# Mutational analysis of a minibinder against translation initiation factor 2 subunit beta

A helical tyrosine, offering both an aromatic ring and a hydrogen-bonding hydroxyl, marked the site studied on translation initiation factor 2 subunit beta from Aeropyrum pernix. The site also included neighbouring leucines and a set of cysteine-bearing loops.

Target sequence: MSGSVLDEEAEKLMDYDYLLEKLYKKVPPKSGTSEYRIPEPQIIRIGSQTVIRNFREIAQALKRDPKLVARYLQKELATAASYEEESGQLILNVKVSRKVVNQFLQLFMKTYVRCPTCGSIDTKLLRQERAYMLKCEACGAEQPVKPI

Starting minibinder, 94 residues: GAERRLREDRRGLLRILRRAAGLSPALARRFRRAARDVLRRNPDPIAGMRALFRVAAEAMFARLGEGQPIDEVIVRGLEYQLRRLRRHEREAAQ

This is the structural model for those sequences.
């Protein structure tokens, strides 16, 4: 290891709590102040239906299959949902505001994407029997989540 | 069982290390090499995980020495891996 200005502090190798304390003191206030942002839903209302035009982009930002996210919204909004693969659009058979869609997408992010241990969004959702397991690729934590 | 969980936790430490060093190609190369070297010198899985934890912490300090900020997410990941390391040590001592 080439030396750095911090090498002497790292030499307290067997005091891991000291190392963590020093690192936490160096974290800027509100580090990651830019909360990870889901693209704003582009909503068009047609009659009794709501169309999310950029749904593929939203699902990509959530790091999940658009069909899975569509099924989540279908369940939470108690309505039929049709994902159009070619256009990347989602059609919901209900009138719903952009704010409500955003609220459910943020809940999806919190529940099915973000690691509750470290806060990373670098996660996988693995199917096990009749449940899902959320596995964090950043820290390695695993936990069950309710099925969609 | 226990060996599989230990390998998975070591992979988690490697991911933390890459994220800590990732903005600087020179740091990334330096600490990737260091990680490989300490694992080679420490074939015992728990000793290897200990050594890898130190390399990850050193990468974070080196990043600070270059004036780059540390993301709280990365530090919480390292803290989680410390809890995992301590569990492995306790189970091996029984």
């Amino acid at each position: 290891m080439s030396g750095s200005v911090l090498d002497e502090e790292a030499e307290k190798l067997m005091d891991y709590d000291y190392l963590l304390e020093k690192l936490y003191k160096k974290v800027p206030p509100k580090s990651g102040t830019s909360e990870y942002r889901i693209p704003e839903p582009q909503i068009i209302r047609i009659g009794s239906q709501t169309v999310i035009r950029n749904f593929r982009e939203i699902a990509q930002a959530l790091k999940r299959d658009p069909k899975l996210v569509a099924r989540y919204l279908q369940k939470e909004l108690a309505t039929a949902a049709s994902y159009e693969e070619e256009s990347g659009q989602l059609i919901l058979n209900v009138k719903v505001s952009r704010k409500v869609v955003n609220q459910f997408l943020q809940l999806f992010m919190k529940t099915y994407v973000r690691c509750p241990t470290c806060g990373s969004i670098d996660t996988k959702l693995l199917r096990q029997e009749r449940a899902y397991m959320l596995k964090c690729e950043a820290c390695g934590a695993e936990q069950p989540v309710k099925p969609i | 069982g226990a060996e599989r969980r230990l390998r998975e936790d070591r992979r988690g430490l490697l991911r933390i290390l890459r994220r800590a060093a990732g903005l600087s190609p020179a740091l990334a190369r330096r600490f990737r090499r260091a990680a490989r070297d300490v694992l080679r010198r420490n074939p015992d899985p728990i000793a290897g995980m200990r050594a890898l934890f130190r390399v990850a912490a050193e990468a974070m300090f080196a990043r600070l020495g270059e004036g780059q900020p540390i993301d709280e997410v990365i530090v919480r990941g390292l803290e989680y891996q410390l809890r995992r390391l301590r569990r492995h040590e306790r189970e091996a001592a029984q």

In the starting model, binder helices 3 and 4 lay against the target helix carrying that tyrosine, Y24, while helices 1 and 4 met the loops around target C118 and C139. All structures and outcomes here came from prediction, and no affinity was measured. Each mutant was made from, and compared with, the best design up to that point, termed the template.

## G12F

In the G12F mutant, the predicted interaction with the target was greatly strengthened. The glycine, in binder helix 1, had only grazed target A138 and C139, whereas phenylalanine lay against E137, C139 and G140. The ring probably covered loop surface that a residue without a side chain could not reach. This mutant became the template.

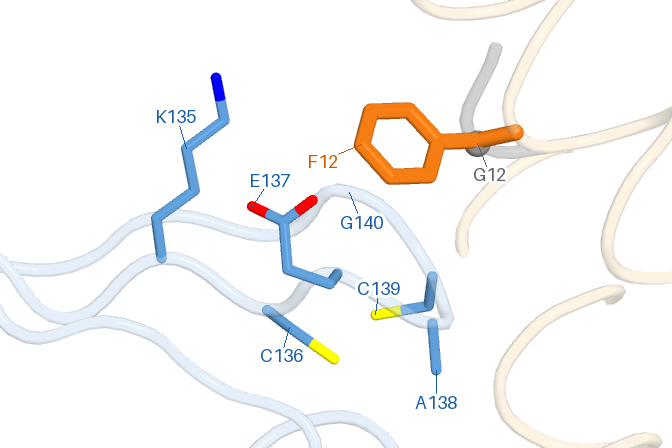
G12F beside target residues K135 to G140, with the old side chain in gray, the new one in orange and the target in blue. Throughout, dashed lines are the polar contacts of just the one model drawn; the discussion ignores those that don't recur across predictions.

## F12R, L27E, G65A and E79D

Combining F12R, L27E, G65A and E79D brought a steep decline in predicted binding, and no reliable complex was obtained. In the template, binder F12 had covered the target's C139 loop and binder E79 had hydrogen-bonded to target Y24, while L27 and G65 had no consistent target contact. Loss of the ring was a plausible cause, but the mutations were not separated.

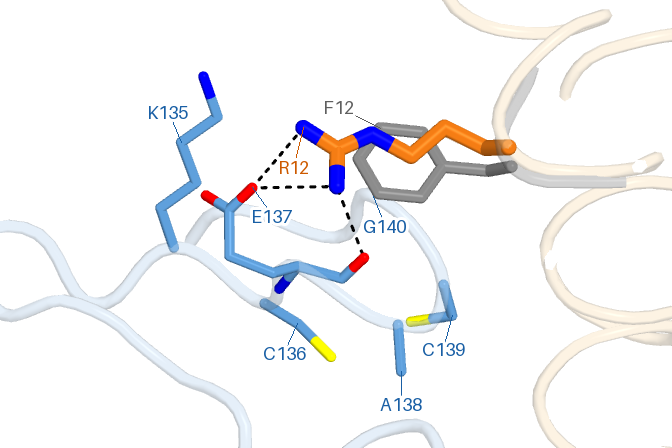
F12R with target E137, C139 and G140.

## F12Q

The F12Q mutant was predicted to bind the target worse. Glutamine still touched target C139 and G140 and formed hydrogen bonds to the backbone of E137 and A138, but binder R15 lost its salt bridge and hydrogen bond to target E137. The new polar contacts apparently did not compensate for those bonds and the missing nonpolar surface.

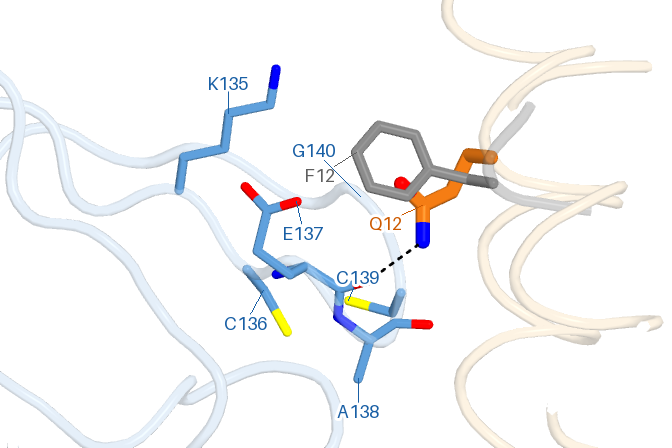
F12Q with target E137, A138, C139 and G140.

## F12I

The effect of F12I was neutral for predicted binding. Isoleucine met the same target residues as phenylalanine, and the salt bridge to target E137 passed from binder R15 to R11. Together with the glutamine result, this suggested that hydrophobic bulk mattered more here than aromaticity. The template kept F12.

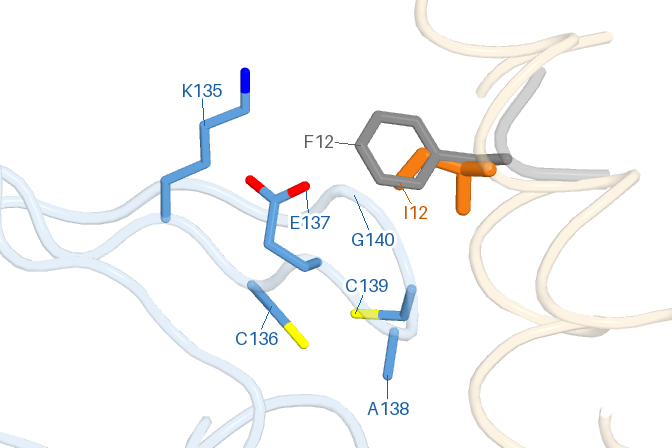
F12I with target E137, C139 and G140.

## Y80W

Computationally, the binder carrying Y80W bound far less favorably than the template. The tyrosine, in helix 4, had spanned target T117, C139 and A141. Tryptophan instead lay along T117 to G119 and hydrogen-bonded to the C118 backbone, while binder V73 lost contact with target C118 and G119. The larger ring may have displaced this neighbour while ceasing to bridge the cysteine loops.

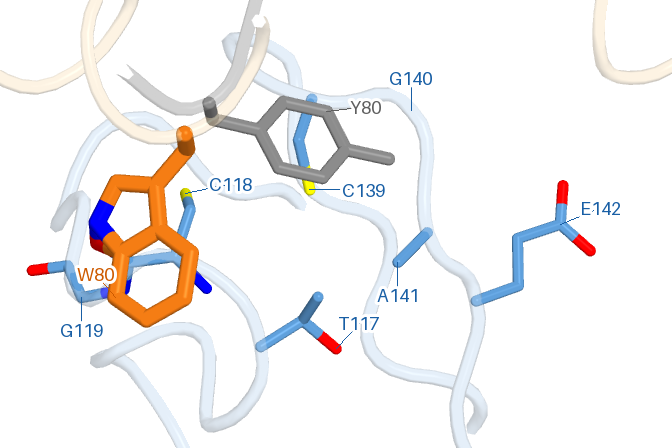
Y80W with target T117 to G119 and C139 to E142.

## D71L

The D71L mutant was a far worse predicted binder than the template. The aspartate, in the loop before helix 4, had rested against target G32, and the mutant could not be placed on the target with confidence. That contact did not explain so large a loss, although aspartate often stabilizes the start of a helix in a way that leucine cannot.

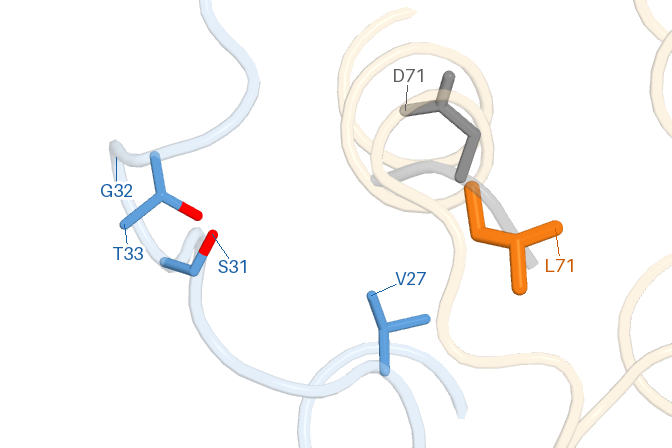
D71L with target V27, S31, G32 and T33.

## V73Y

With V73Y, the modelled interaction was preserved. Both residues at this helix 4 position touched target C118 and S120, with tyrosine exchanging G119 for A138. There seemed to be room for a ring but no net benefit from one, and valine was retained.

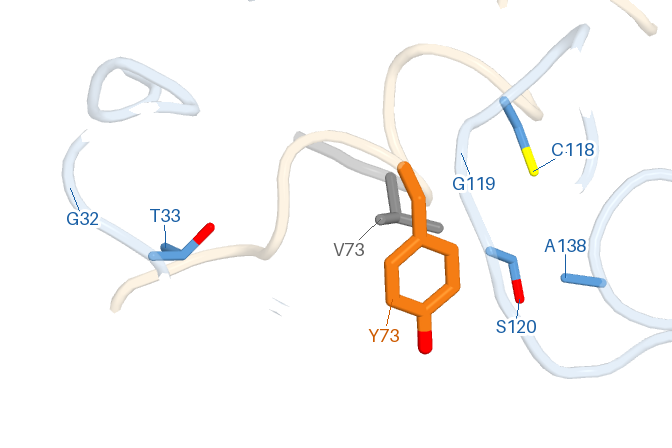
V73Y with target C118, G119, S120 and A138.

## I70W, D71S, E72S and R76L

When I70W, D71S, E72S and R76L were introduced together, predicted binding fell sharply and the binder's placement became uncertain. In the template, binder residues 70 to 72 had adjoined the target loop from V27 to G32. Binder R76 had lain against target Y24 and C118 and hydrogen-bonded to the backbone of P116 and T117. A leucine side chain cannot form such bonds, though its share of the loss was unknown.

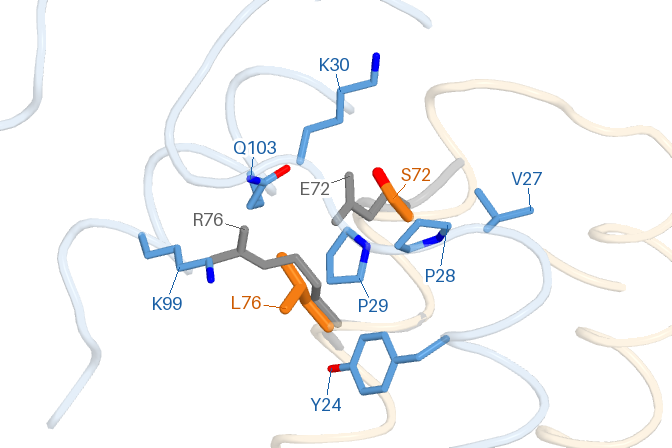
R76L and E72S near target Y24 and V27 to K30, with the old binder superimposed on the new pose.

## F61D

The F61D mutant was expected to bind more weakly. The phenylalanine, in helix 3, had covered target K22 and L23, whereas aspartate formed a salt bridge with K26. Other contacts shifted too, with binder F53, L78 and R86 parting from target Y16, L20 and D17, respectively. An ion pair appeared to be a poor substitute for nonpolar packing along this helix.

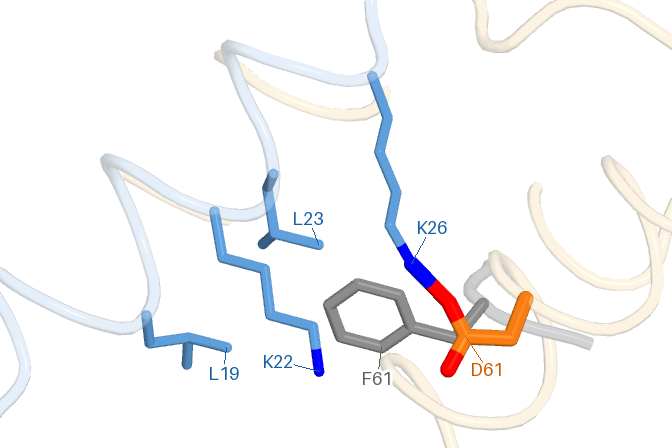
F61D with target L19, K22, L23 and K26.

## R19F, E72H, V75W and Y80F

The joint effect of R19F, E72H, V75W and Y80F was strongly unfavorable for predicted binding, leaving no trustworthy arrangement to inspect. R19F removed a charge that had paired with target D122, and V75W put a bulky ring where valine had fitted against target L23 and Y24. Either might have been harmful, as might the changes at positions 72 and 80, which both faced target loops.

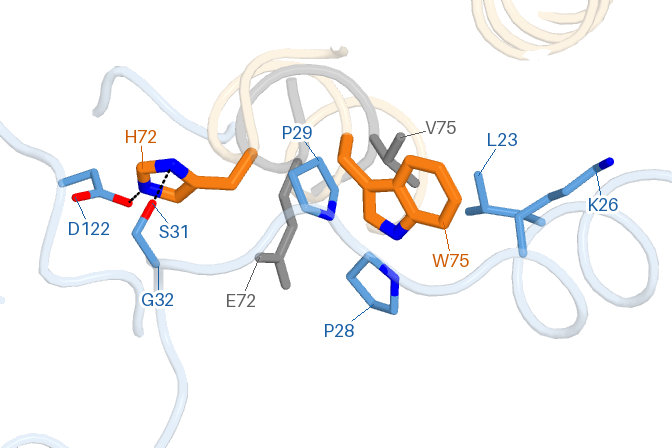
E72H and V75W near target L23, K26, P28 and S31, with the old binder superimposed on the new pose.

## I16M, L64D, E72M and L82W

In the calculations, the binder carrying I16M, L64D, E72M and L82W compared very unfavorably with the template. Yet each new residue found partners: M16 met target C139, D64 formed a salt bridge with target K26, M72 touched target Y24, V27 and G32, and W82 added contacts with target L20 and D17. Binder L78 lost target L20, but the contacts did not readily account for the decline.

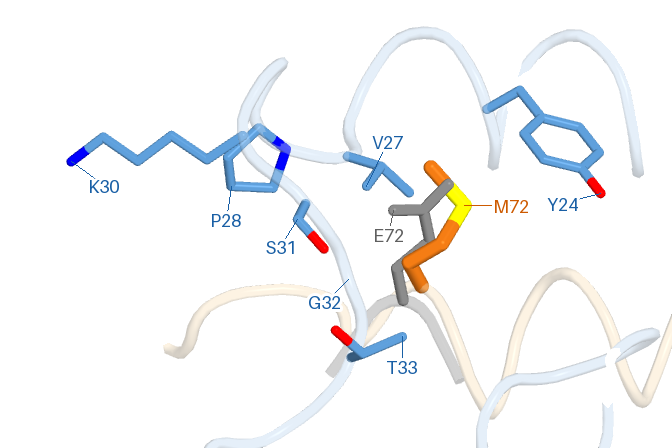
E72M with target Y24, V27, S31 and G32.

## E72V

The E72V mutant was a better predicted binder than the template. Glutamate, at the start of helix 4, had touched target V27 and hydrogen-bonded to the backbone of K30 and S31. Valine kept V27 and a main-chain hydrogen bond to S31, gave up the K30 bond and gained packing against Y24 and P29. A compact hydrophobic side chain probably suited this largely nonpolar patch. E72V was carried forward alongside G12F.

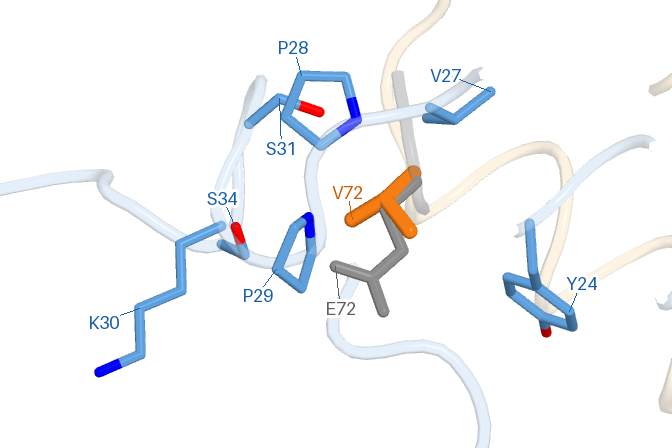
E72V with target Y24, V27, P29 and S31.

## R15K, F53W, G77S and E79D

In the mutant combining R15K, F53W, G77S and E79D, the predicted interaction was slightly strengthened. Binder K15 preserved the salt bridge to target E137, and D79 the hydrogen bond to target Y24. In helix 3, W53 reached beyond target Y16 to L19 and L20, while in helix 4, S77 settled against target C139, which glycine had only brushed. The added packing may have helped, but no single mutation could be credited. All four entered the template, including E79D, previously part of a far weaker mutant.

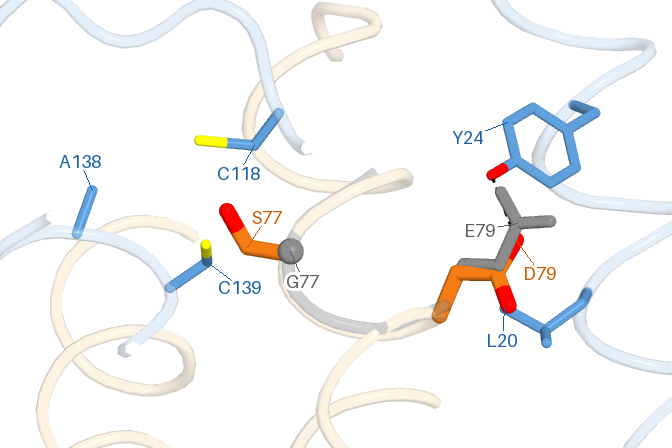
E79D and G77S with target L20, Y24, C118 and C139.

## F61W

Introducing F61W left predicted binding essentially unchanged. Tryptophan kept target K22 and L23 and traded L19 for K26, while binder I70 lost contact with target L23. Either aromatic residue seemed adequate where aspartate had not been, and F61 was retained.

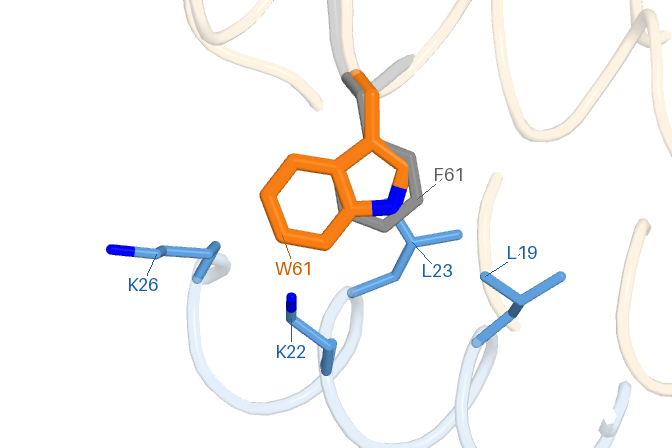
F61W with target L19, K22, L23 and K26.

## The resulting design and the preferences of the site

The best design carried G12F, R15K, F53W, E72V, G77S and E79D. It was predicted to bind far better than the starting minibinder, with a confidently modelled interface.

Final sequence: GAERRLREDRRFLLKILRRAAGLSPALARRFRRAARDVLRRNPDPIAGMRALWRVAAEAMFARLGEGQPIDVVIVRSLDYQLRRLRRHEREAAQ

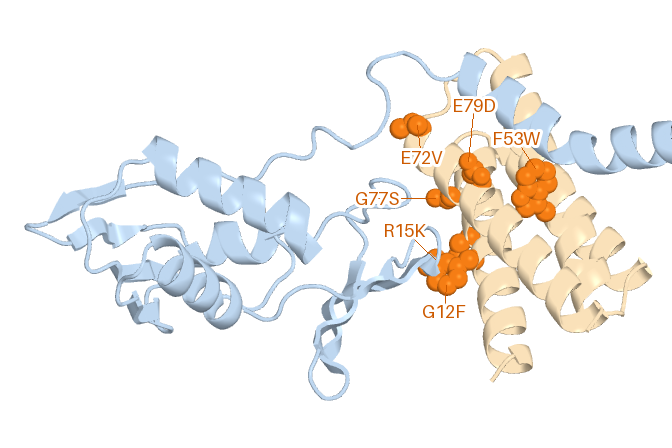
The whole final complex, with the target in pale blue, the binder in pale orange and side chains that differ from the start as orange spheres.

The predictions most clearly favored a substantial hydrophobic side chain, phenylalanine or isoleucine, at binder position 12, against target E137 to G140. They also favored valine over glutamate at position 72, although its contacts were less evident in the final model. Along the target helix, the preferred design used aromatic residues at positions 53 and 61, supported by nonpolar M60, V75, L78 and L82, with an acidic residue at 79 bonded to target Y24. At the cysteine loops, it kept a positive charge at binder position 15, arginine at 76 and a bridging tyrosine at 80, while position 73 accepted valine or tyrosine.

Single mutants argued against glutamine at 12, aspartate at 61, leucine at 71 and tryptophan at 80. Overall, the predictions favored adding nonpolar contact while keeping the existing fit, and disfavored trading that contact for new hydrogen bonds or salt bridges.